# Tuning a minibinder against AoxD

The target is AoxD from Oxalobacteraceae, possibly a single domain of it: MKYAIAICIFSLSFSASAAADANKAKGIAVKSACMACHGTNNKIVGPGFNEIANKYKGNKTAVSTLVKKIKVGGSGVWGTTPMPPNNLSEADAKLVVEWILAGAK

The starting binder has 67 residues: SKEILERRIRFFYELQRDLRIFLNRKYGLAPPGPPPAKVADYTVEEAERAFGGAQKALQILLDERAQ

Here is the predicted structure of the unmutated complex.
């Protein structure tokens, strides 16, 4: 009973922090027009967010790689249409990338 | 920066133009020809979604520029 309560408290604290970061990341993504070009599960102009998450699953440099892709832009990984560079700060780009890699919920 | 904003606007304007060329040819509304290079690998369904996406992105960026 006592250690079960502690486990639930730990889980709730972790979940609350992750939800706040996810909501902030969604707001940044909307303002930066990410969803205009990326569906959750489907290509629009660029690959769906979950296609990206699956490609980088287990990749220890995924966050730094994708933050650079957002800020610099580029093509070749997913097709011939380039992603244009974005004005996001490194911190905001990192929040968006982490949100995408966690499943874009 | 204002420079990156203008580059993003130009990118989506040109993408929308290229998708319109692609779709007009696929629908028989223009003479046949090679697809624009940026969208050469698109299906019709992908091009329709991408046209809508480019239009939405352009509107968001134009609204940002107006501020």
């Amino acid at each position: 009973m006592k250690y079960a309560i502690a486990i639930c408290i730990f889980s709730l604290s972790f979940s609350a922090s992750a939800a706040a970061d996810a909501n902030k990341a969604k707001g940044i993504a909307v303002k930066s027009a990410c969803m205009a070009c990326h569906g959750t599960n489907n290509k629009i102009v660029g690959p769906g967010f979950n296609e990206i998450a699956n490609k980088y699953k287990g990749n220890k440099t995924a966050v730094s790689t994708l933050v650079k892709k957002i800020k610099v832009g580029g093509s070749g990984v997913w097709g011939t249409t380039p992603m244009p560079p974005n004005n996001l700060s490194e911190a905001d780009a990192k929040l968006v990338v982490e949100w995408i890699l966690a499943g874009a919920k | 920066s204002k420079e990156i904003l203008e580059r993003r606007i130009r990118f989506f304007y040109e993408l929308q133009r290229d998708l319109r060329i692609f779709l007009n040819r696929k629908y028989g509304l223009a003479p046949p020809g090679p697809p624009p290079a940026k969208v050469a690998d698109y299906t019709v369904e992908e091009a329709e979604r991408a046209f809508g996406g480019a239009q939405k992105a352009l509107q968001i960026l134009l609204d940002e520029r107006a501020q």

The site includes a helical stretch of the target around Ser32 to Cys37 and two loop segments, Lys43 to Val45 and Gly79 to Asn87. The binder meets it with two helices and the loop between them. All structures and binding effects here are predictions, and none has been measured. Every substitution is in the binder and is judged against the parent, the best design so far.

## Round 1: Arg49 to Gln

With Gln in place of Arg49, the design ranks worse. In helix 2, Arg49 hydrogen bonds to the backbone of target Lys43 and rests against Ile44. The shorter Gln only grazes that loop.

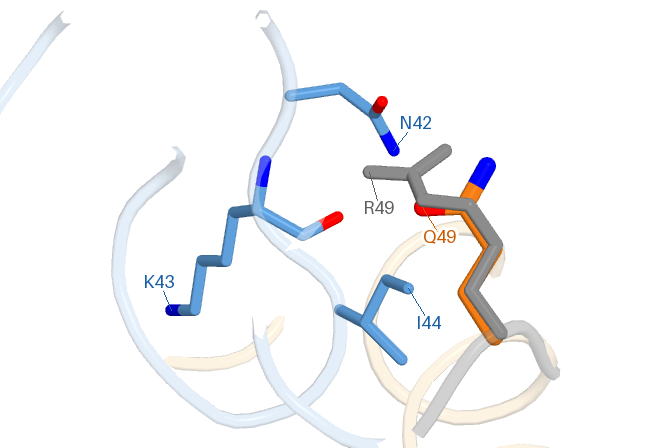
Arg49 to Gln beside target Asn42, Lys43 and Ile44, with the old side chain gray, the new one orange and target residues blue. Each close-up shows one of several predicted models, with close polar atoms joined by dashes; the text follows the consensus of the predictions, so the two can differ.

## Round 2: Arg49 to Val

Changing Arg49 to Val leaves computed binding about level. Val also loses the hydrogen bond but keeps the contact with target Ile44, so nonpolar packing may matter more in this parent. Arg stays.

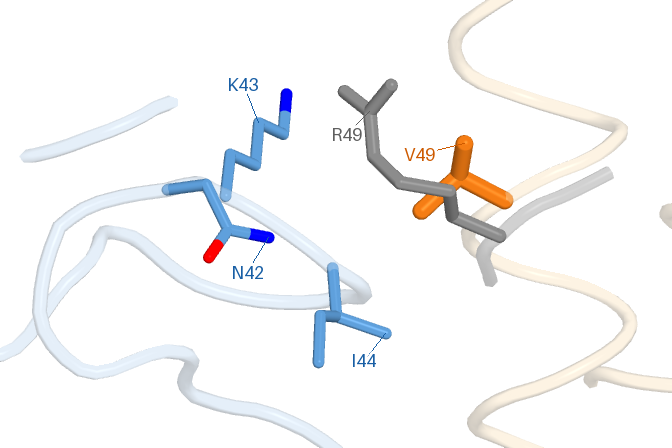
Arg49 to Val near target Asn42, Lys43 and Ile44.

## Round 3: Ile4 to Ala

Trimming Ile4 to Ala makes the modelled interaction weaker. In helix 1, Ile4 lies against target Asn86 and Asn87, which a methyl group probably cannot cover. The variant cannot be placed reliably.

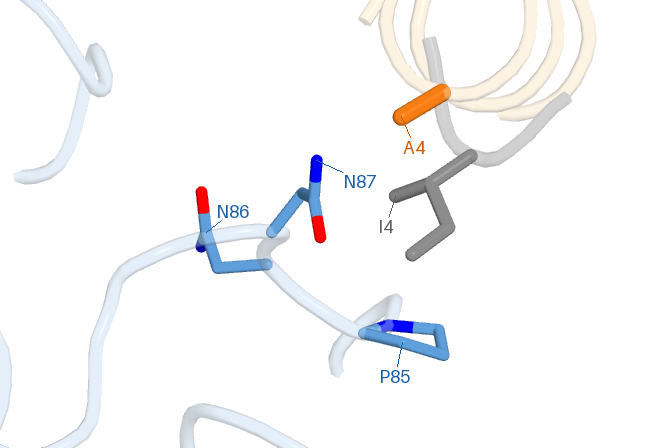
Ile4 to Ala near target Pro85, Asn86 and Asn87.

## Round 4: Asp41 to Glu

Asp41 to Glu ranks about the same. The loop Asp hydrogen bonds to target Thr80, while the longer Glu only brushes Gly79 and Thr80. That bond seems dispensable here, though the parent keeps Asp.

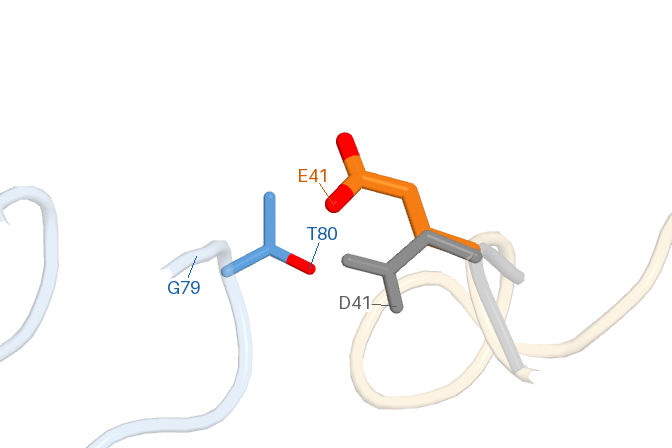
Asp41 to Glu beside target Gly79 and Thr80.

## Round 5: Phe11 to Pro, Lys56 to Arg

Combining Phe11 to Pro with Lys56 to Arg sends computed binding sharply down. In the parent, Phe11 sits against target Pro82 and Pro84, and Lys56 against Ala36. Pro removes an aromatic face and may disrupt helix 1, making it the likelier cause, but neither substitution is tested alone and the variant's placement is uncertain.

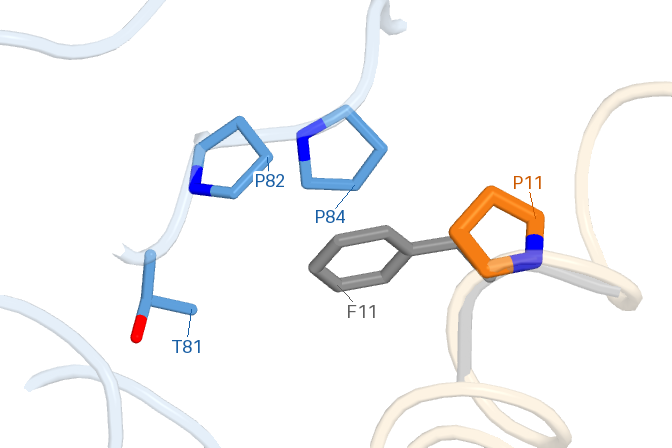
Phe11 to Pro, laid onto the parent's pose, with target Thr81, Pro82 and Pro84.

## Round 6: Phe11 to Ser, Glu46 to Asp, Arg49 to Val

With Phe11 to Ser, Glu46 to Asp and Arg49 to Val, the modelled interface deteriorates greatly. No dependable pose emerges. Val49 was tolerated alone, so suspicion falls on the other two: Ser cannot cover the target's prolines, and Asp shortens a side chain that only just reaches target Lys43 and Ile44.

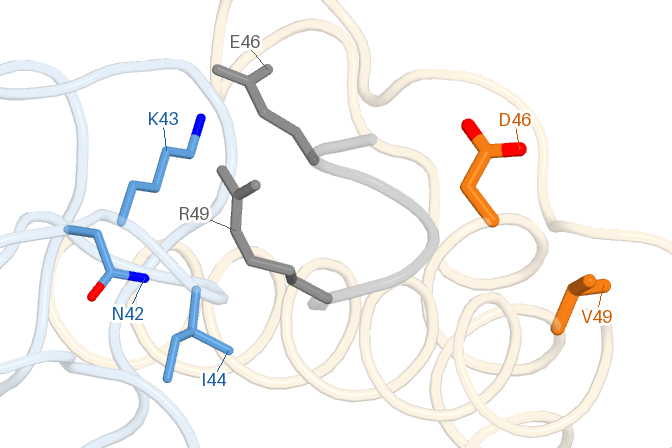
Arg49 to Val and Glu46 to Asp, laid onto the parent's pose, with target Asn42, Lys43 and Ile44.

## Round 7: Phe22 to Tyr

Phe22 to Tyr improves the modelled interface and becomes the parent. Neither ring, in helix 1, makes lasting contact with the target. Elsewhere, binder Glu46 now settles against target Lys43, so the effect may be indirect, though the contacts do not show how.

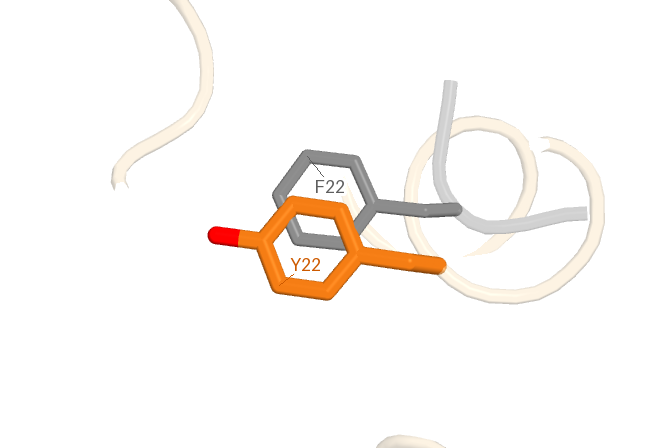
Phe22 to Tyr, with no target residue close enough to draw.

## Round 8: Arg7 to Met, Ala50 to Tyr

Arg7 to Met together with Ala50 to Tyr ranks far worse. In the parent, Arg7 just skims target Pro85, while Ala50 in helix 2 fits against target Val45. A bulky Tyr could crowd that spot, but the variant has no reliable pose and Met7 may contribute.

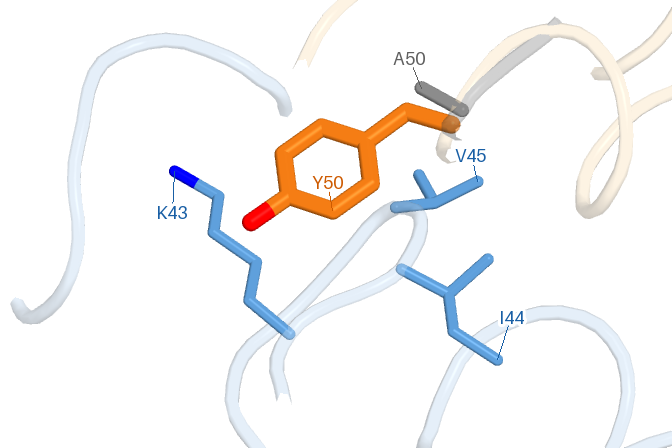
Ala50 to Tyr, laid onto the parent's pose, with target Lys43, Ile44 and Val45.

## Round 9: Ala50 to Pro

The modelled interaction gets much weaker when Ala50 becomes Pro. Ala is small and suits a helix, whereas Pro lacks the backbone NH and may distort helix 2 where it meets target Val45. The binder's position becomes uncertain.

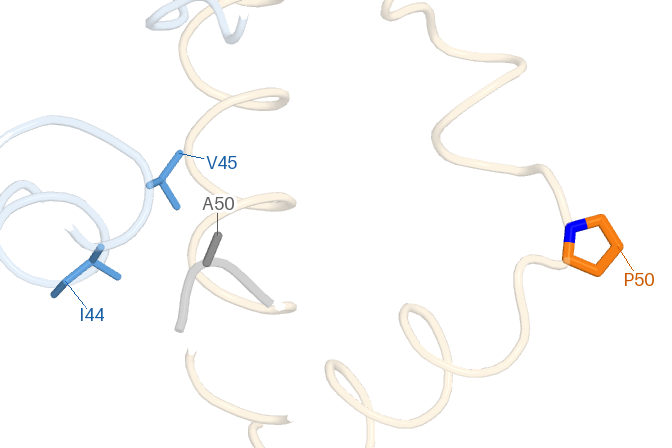
Ala50 to Pro, laid onto the parent's pose, with target Ile44 and Val45.

## Round 10: Glu46 to Met

Computed binding drops steeply with Glu46 to Met. Glu46 lies against target Lys43, where its negative charge complements the lysine. Met is similar in length but neutral, and yields no trustworthy pose, which suggests the charge matters.

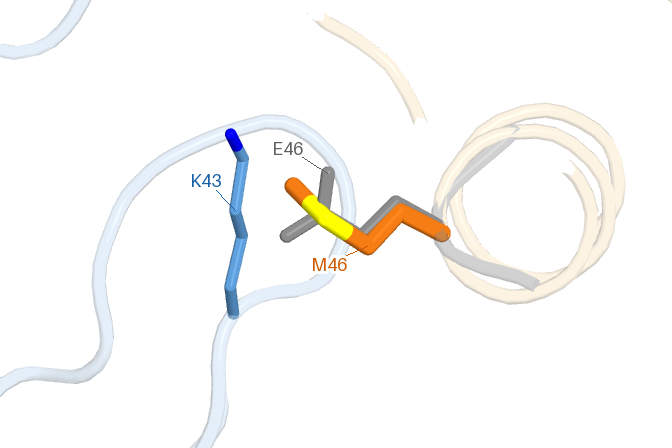
Glu46 to Met, laid onto the parent's pose, with target Lys43.

## Round 11: Tyr42 to Met, Gly53 to Ala

Tyr42 to Met plus Gly53 to Ala makes the modelled interface deteriorate badly. The parent's Tyr42 links both target loops, touching Lys43 and Thr81 and hydrogen bonding to Thr81 and the Val45 backbone. Met has no hydroxyl for such bonds. Gly53 lies near target Ala36, Ile44 and Val45, where even a methyl might crowd. Either could be responsible, and the variant's pose is unresolved.

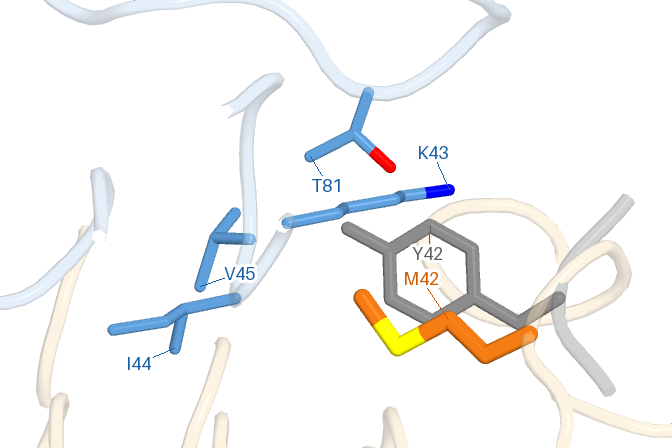
Tyr42 to Met with target Lys43, Ile44, Val45 and Thr81.

## Round 12: Tyr27 to Arg, Val44 to Pro, Arg49 to Gln

With Tyr27 to Arg, Val44 to Pro and Arg49 to Gln, computed binding goes up, and all three carry forward. Binder positions 27 and 44 have no persistent target contact before or after, and Gln49 again gives up the bond to the target Lys43 backbone. The contacts do not explain the gain. Gln49 alone ranked worse in an earlier parent, so its effect may depend on context or be outweighed here.

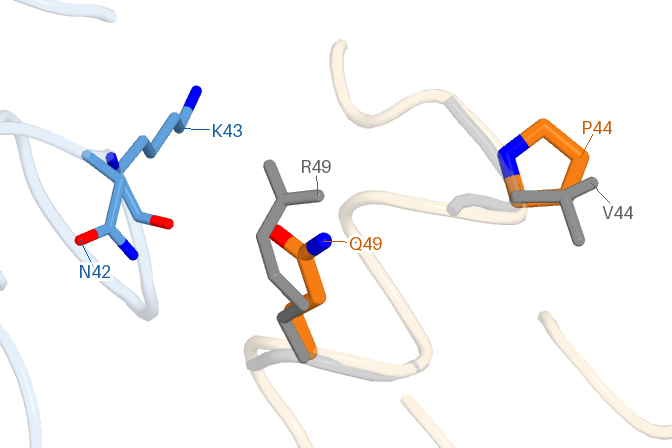
Arg49 to Gln and Val44 to Pro with target Asn42 and Lys43.

## Round 13: Gln49 to Glu, Ile60 to Arg

Pairing Gln49 to Glu with Ile60 to Arg ranks much worse. Glu49 only grazes target Ile44, and Arg60 still meets target Ala33, now setting a charged side chain against a nonpolar one. Binder Arg8 also loses its bond to the target Ser32 backbone and its contact with Asn86. That loss may matter, but cannot be assigned to either substitution.

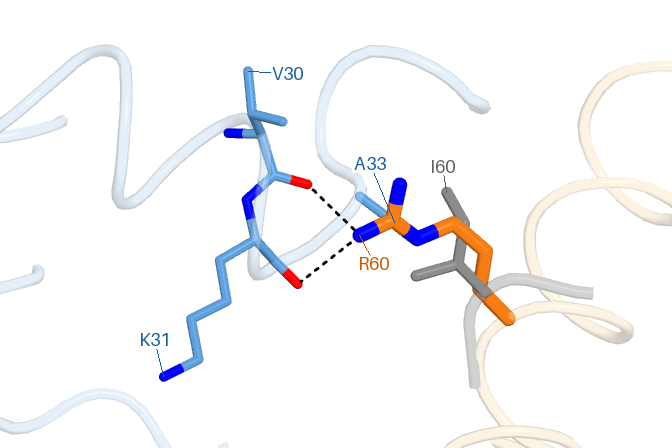
Ile60 to Arg near target Val30, Lys31 and Ala33.

## Round 14: Arg7 to Val, Leu15 to Arg, Gln49 to Glu

Arg7 to Val, Leu15 to Arg and Gln49 to Glu together leave the modelled interaction far weaker. The binder adopts a different pose: Val7 has no stable contact, position 15 moves from target Val45 to Pro82, and Glu49 hydrogen bonds to the target Thr80 backbone. Losing the hydrophobic pairing of Leu15 with target Val45 is one plausible trigger.

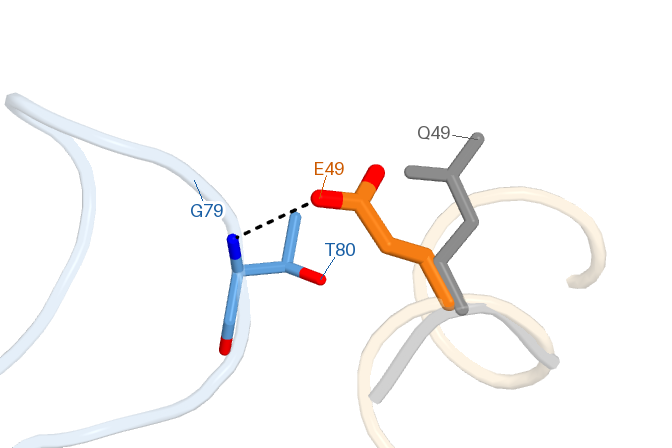
Gln49 to Glu, with the old binder laid onto the new pose, near target Gly79 and Thr80.

## Round 15: Arg8 to Met, Ala57 to Ser

Computed binding falls a long way with Arg8 to Met and Ala57 to Ser. Arg8 bridges the backbones of target Ser32 and Pro85 through hydrogen bonds that a Met side chain cannot donate. Ala57 only lightly touches target Ala33, Ala36 and Cys37. Losing Arg8 looks the likelier cause, though it is not isolated and the variant cannot be positioned with confidence.

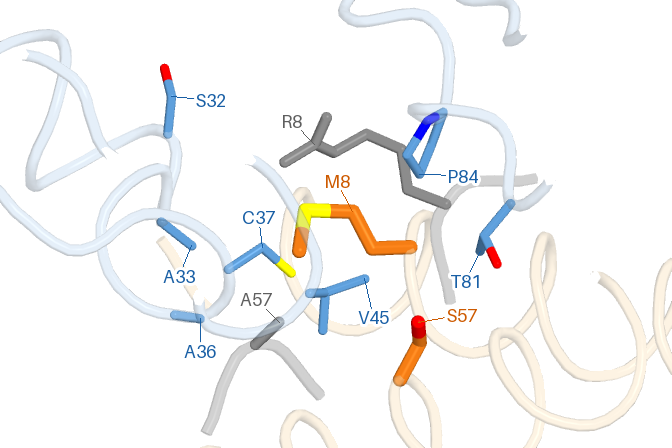
Arg8 to Met and Ala57 to Ser with target Ser32, Ala33, Ala36, Cys37, Val45, Thr81 and Pro84.

## Round 16: Leu5 to Thr

Leu5 to Thr leaves the modelled interface about as good as before. Leu5, early in helix 1, makes no regular target contact, while Thr hydrogen bonds to target Asn87. An exposed bond competes with water and may add little. The parent keeps Leu.

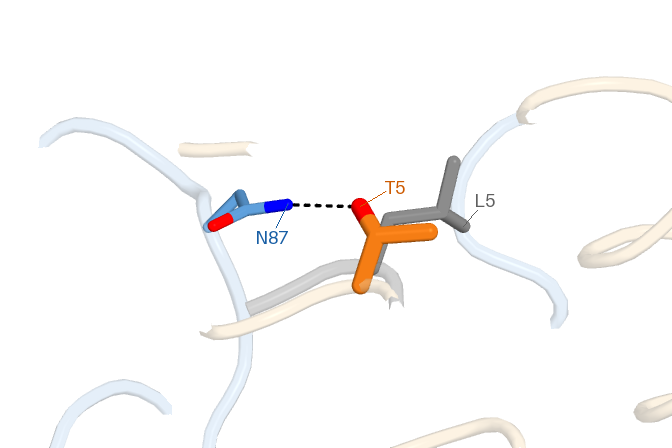
Leu5 to Thr beside target Asn87.

## Round 17: Leu5 to Thr, Lys38 to Met

When Leu5 to Thr is joined by Lys38 to Met, the design ranks better, and both are kept. Thr5 again bonds to target Asn87. In the loop, Lys38 used its backbone to bond to target Thr80 and Thr81 and leaned on Pro82. Met38 pairs backbone to backbone with target Thr81 and lies against both Thr81 and Pro82. Since Thr5 alone changed little, Met38 appears to make the difference, at least alongside Thr5, perhaps because an uncharged chain suits this surface.

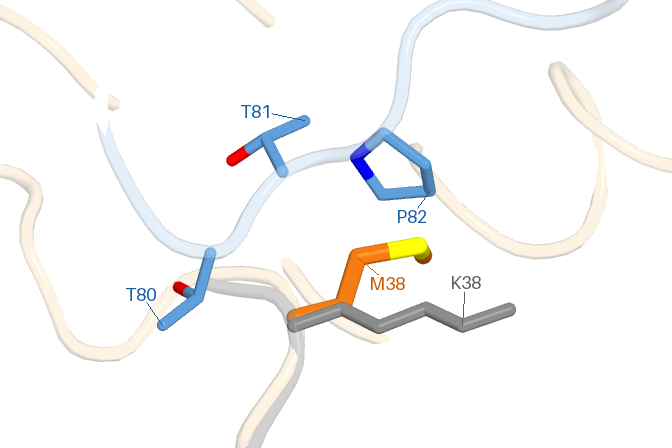
Lys38 to Met with target Thr80, Thr81 and Pro82.

## The final design

The best design overall comes from round 17: SKEITERRIRFFYELQRDLRIYLNRKRGLAPPGPPPAMVADYTPEEAEQAFGGAQKALQILLDERAQ

It carries Thr5, Tyr22, Arg27, Met38, Pro44 and Gln49, ranks far better than the start, and has a confidently predicted interface.

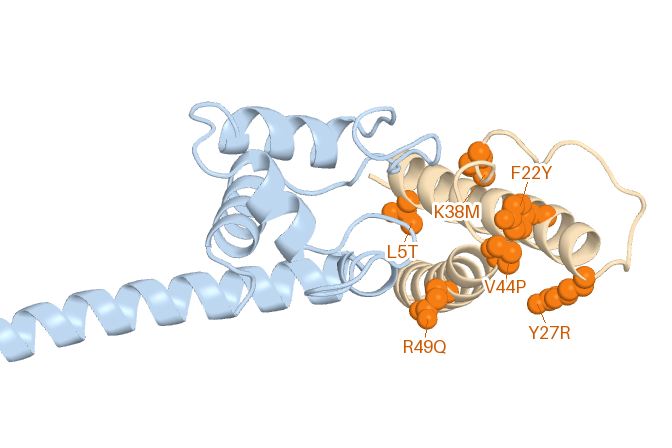
The final complex, with the target pale blue, the binder pale orange and side chains that differ from the start as orange spheres.

## What this target wants

The predictions favor nonpolar cover from helix 1: Ile4 against target Asn86 and Asn87, aromatic Phe11 and Phe12 over target Pro82, Pro84 and Cys37, and Leu15 against target Val45. Among them, Arg8 supplies hydrogen bonds to the target backbone at Ser32 and Pro85.

In the binder's loop, they favor backbone bonds to target Thr80 and Thr81, Met38 against Thr81 and Pro82, and Tyr42 spanning both target loops. In helix 2, they favor acidic Glu46, which finishes in a salt bridge with target Lys43, small Ala50 against target Val45, and nonpolar Ile60 against target Ala33. The side-chain hydrogen bonds from binder positions 5, 41 and 49 appear less decisive.

Designs fare worse in the predictions when Ile4 shrinks, Glu46 loses its charge or Pro replaces Ala50. Evidence from combined substitutions also argues, less firmly, against replacing Arg8, Phe11 or Tyr42, adding bulk at 50 or 53, or putting charge at 15 or 60.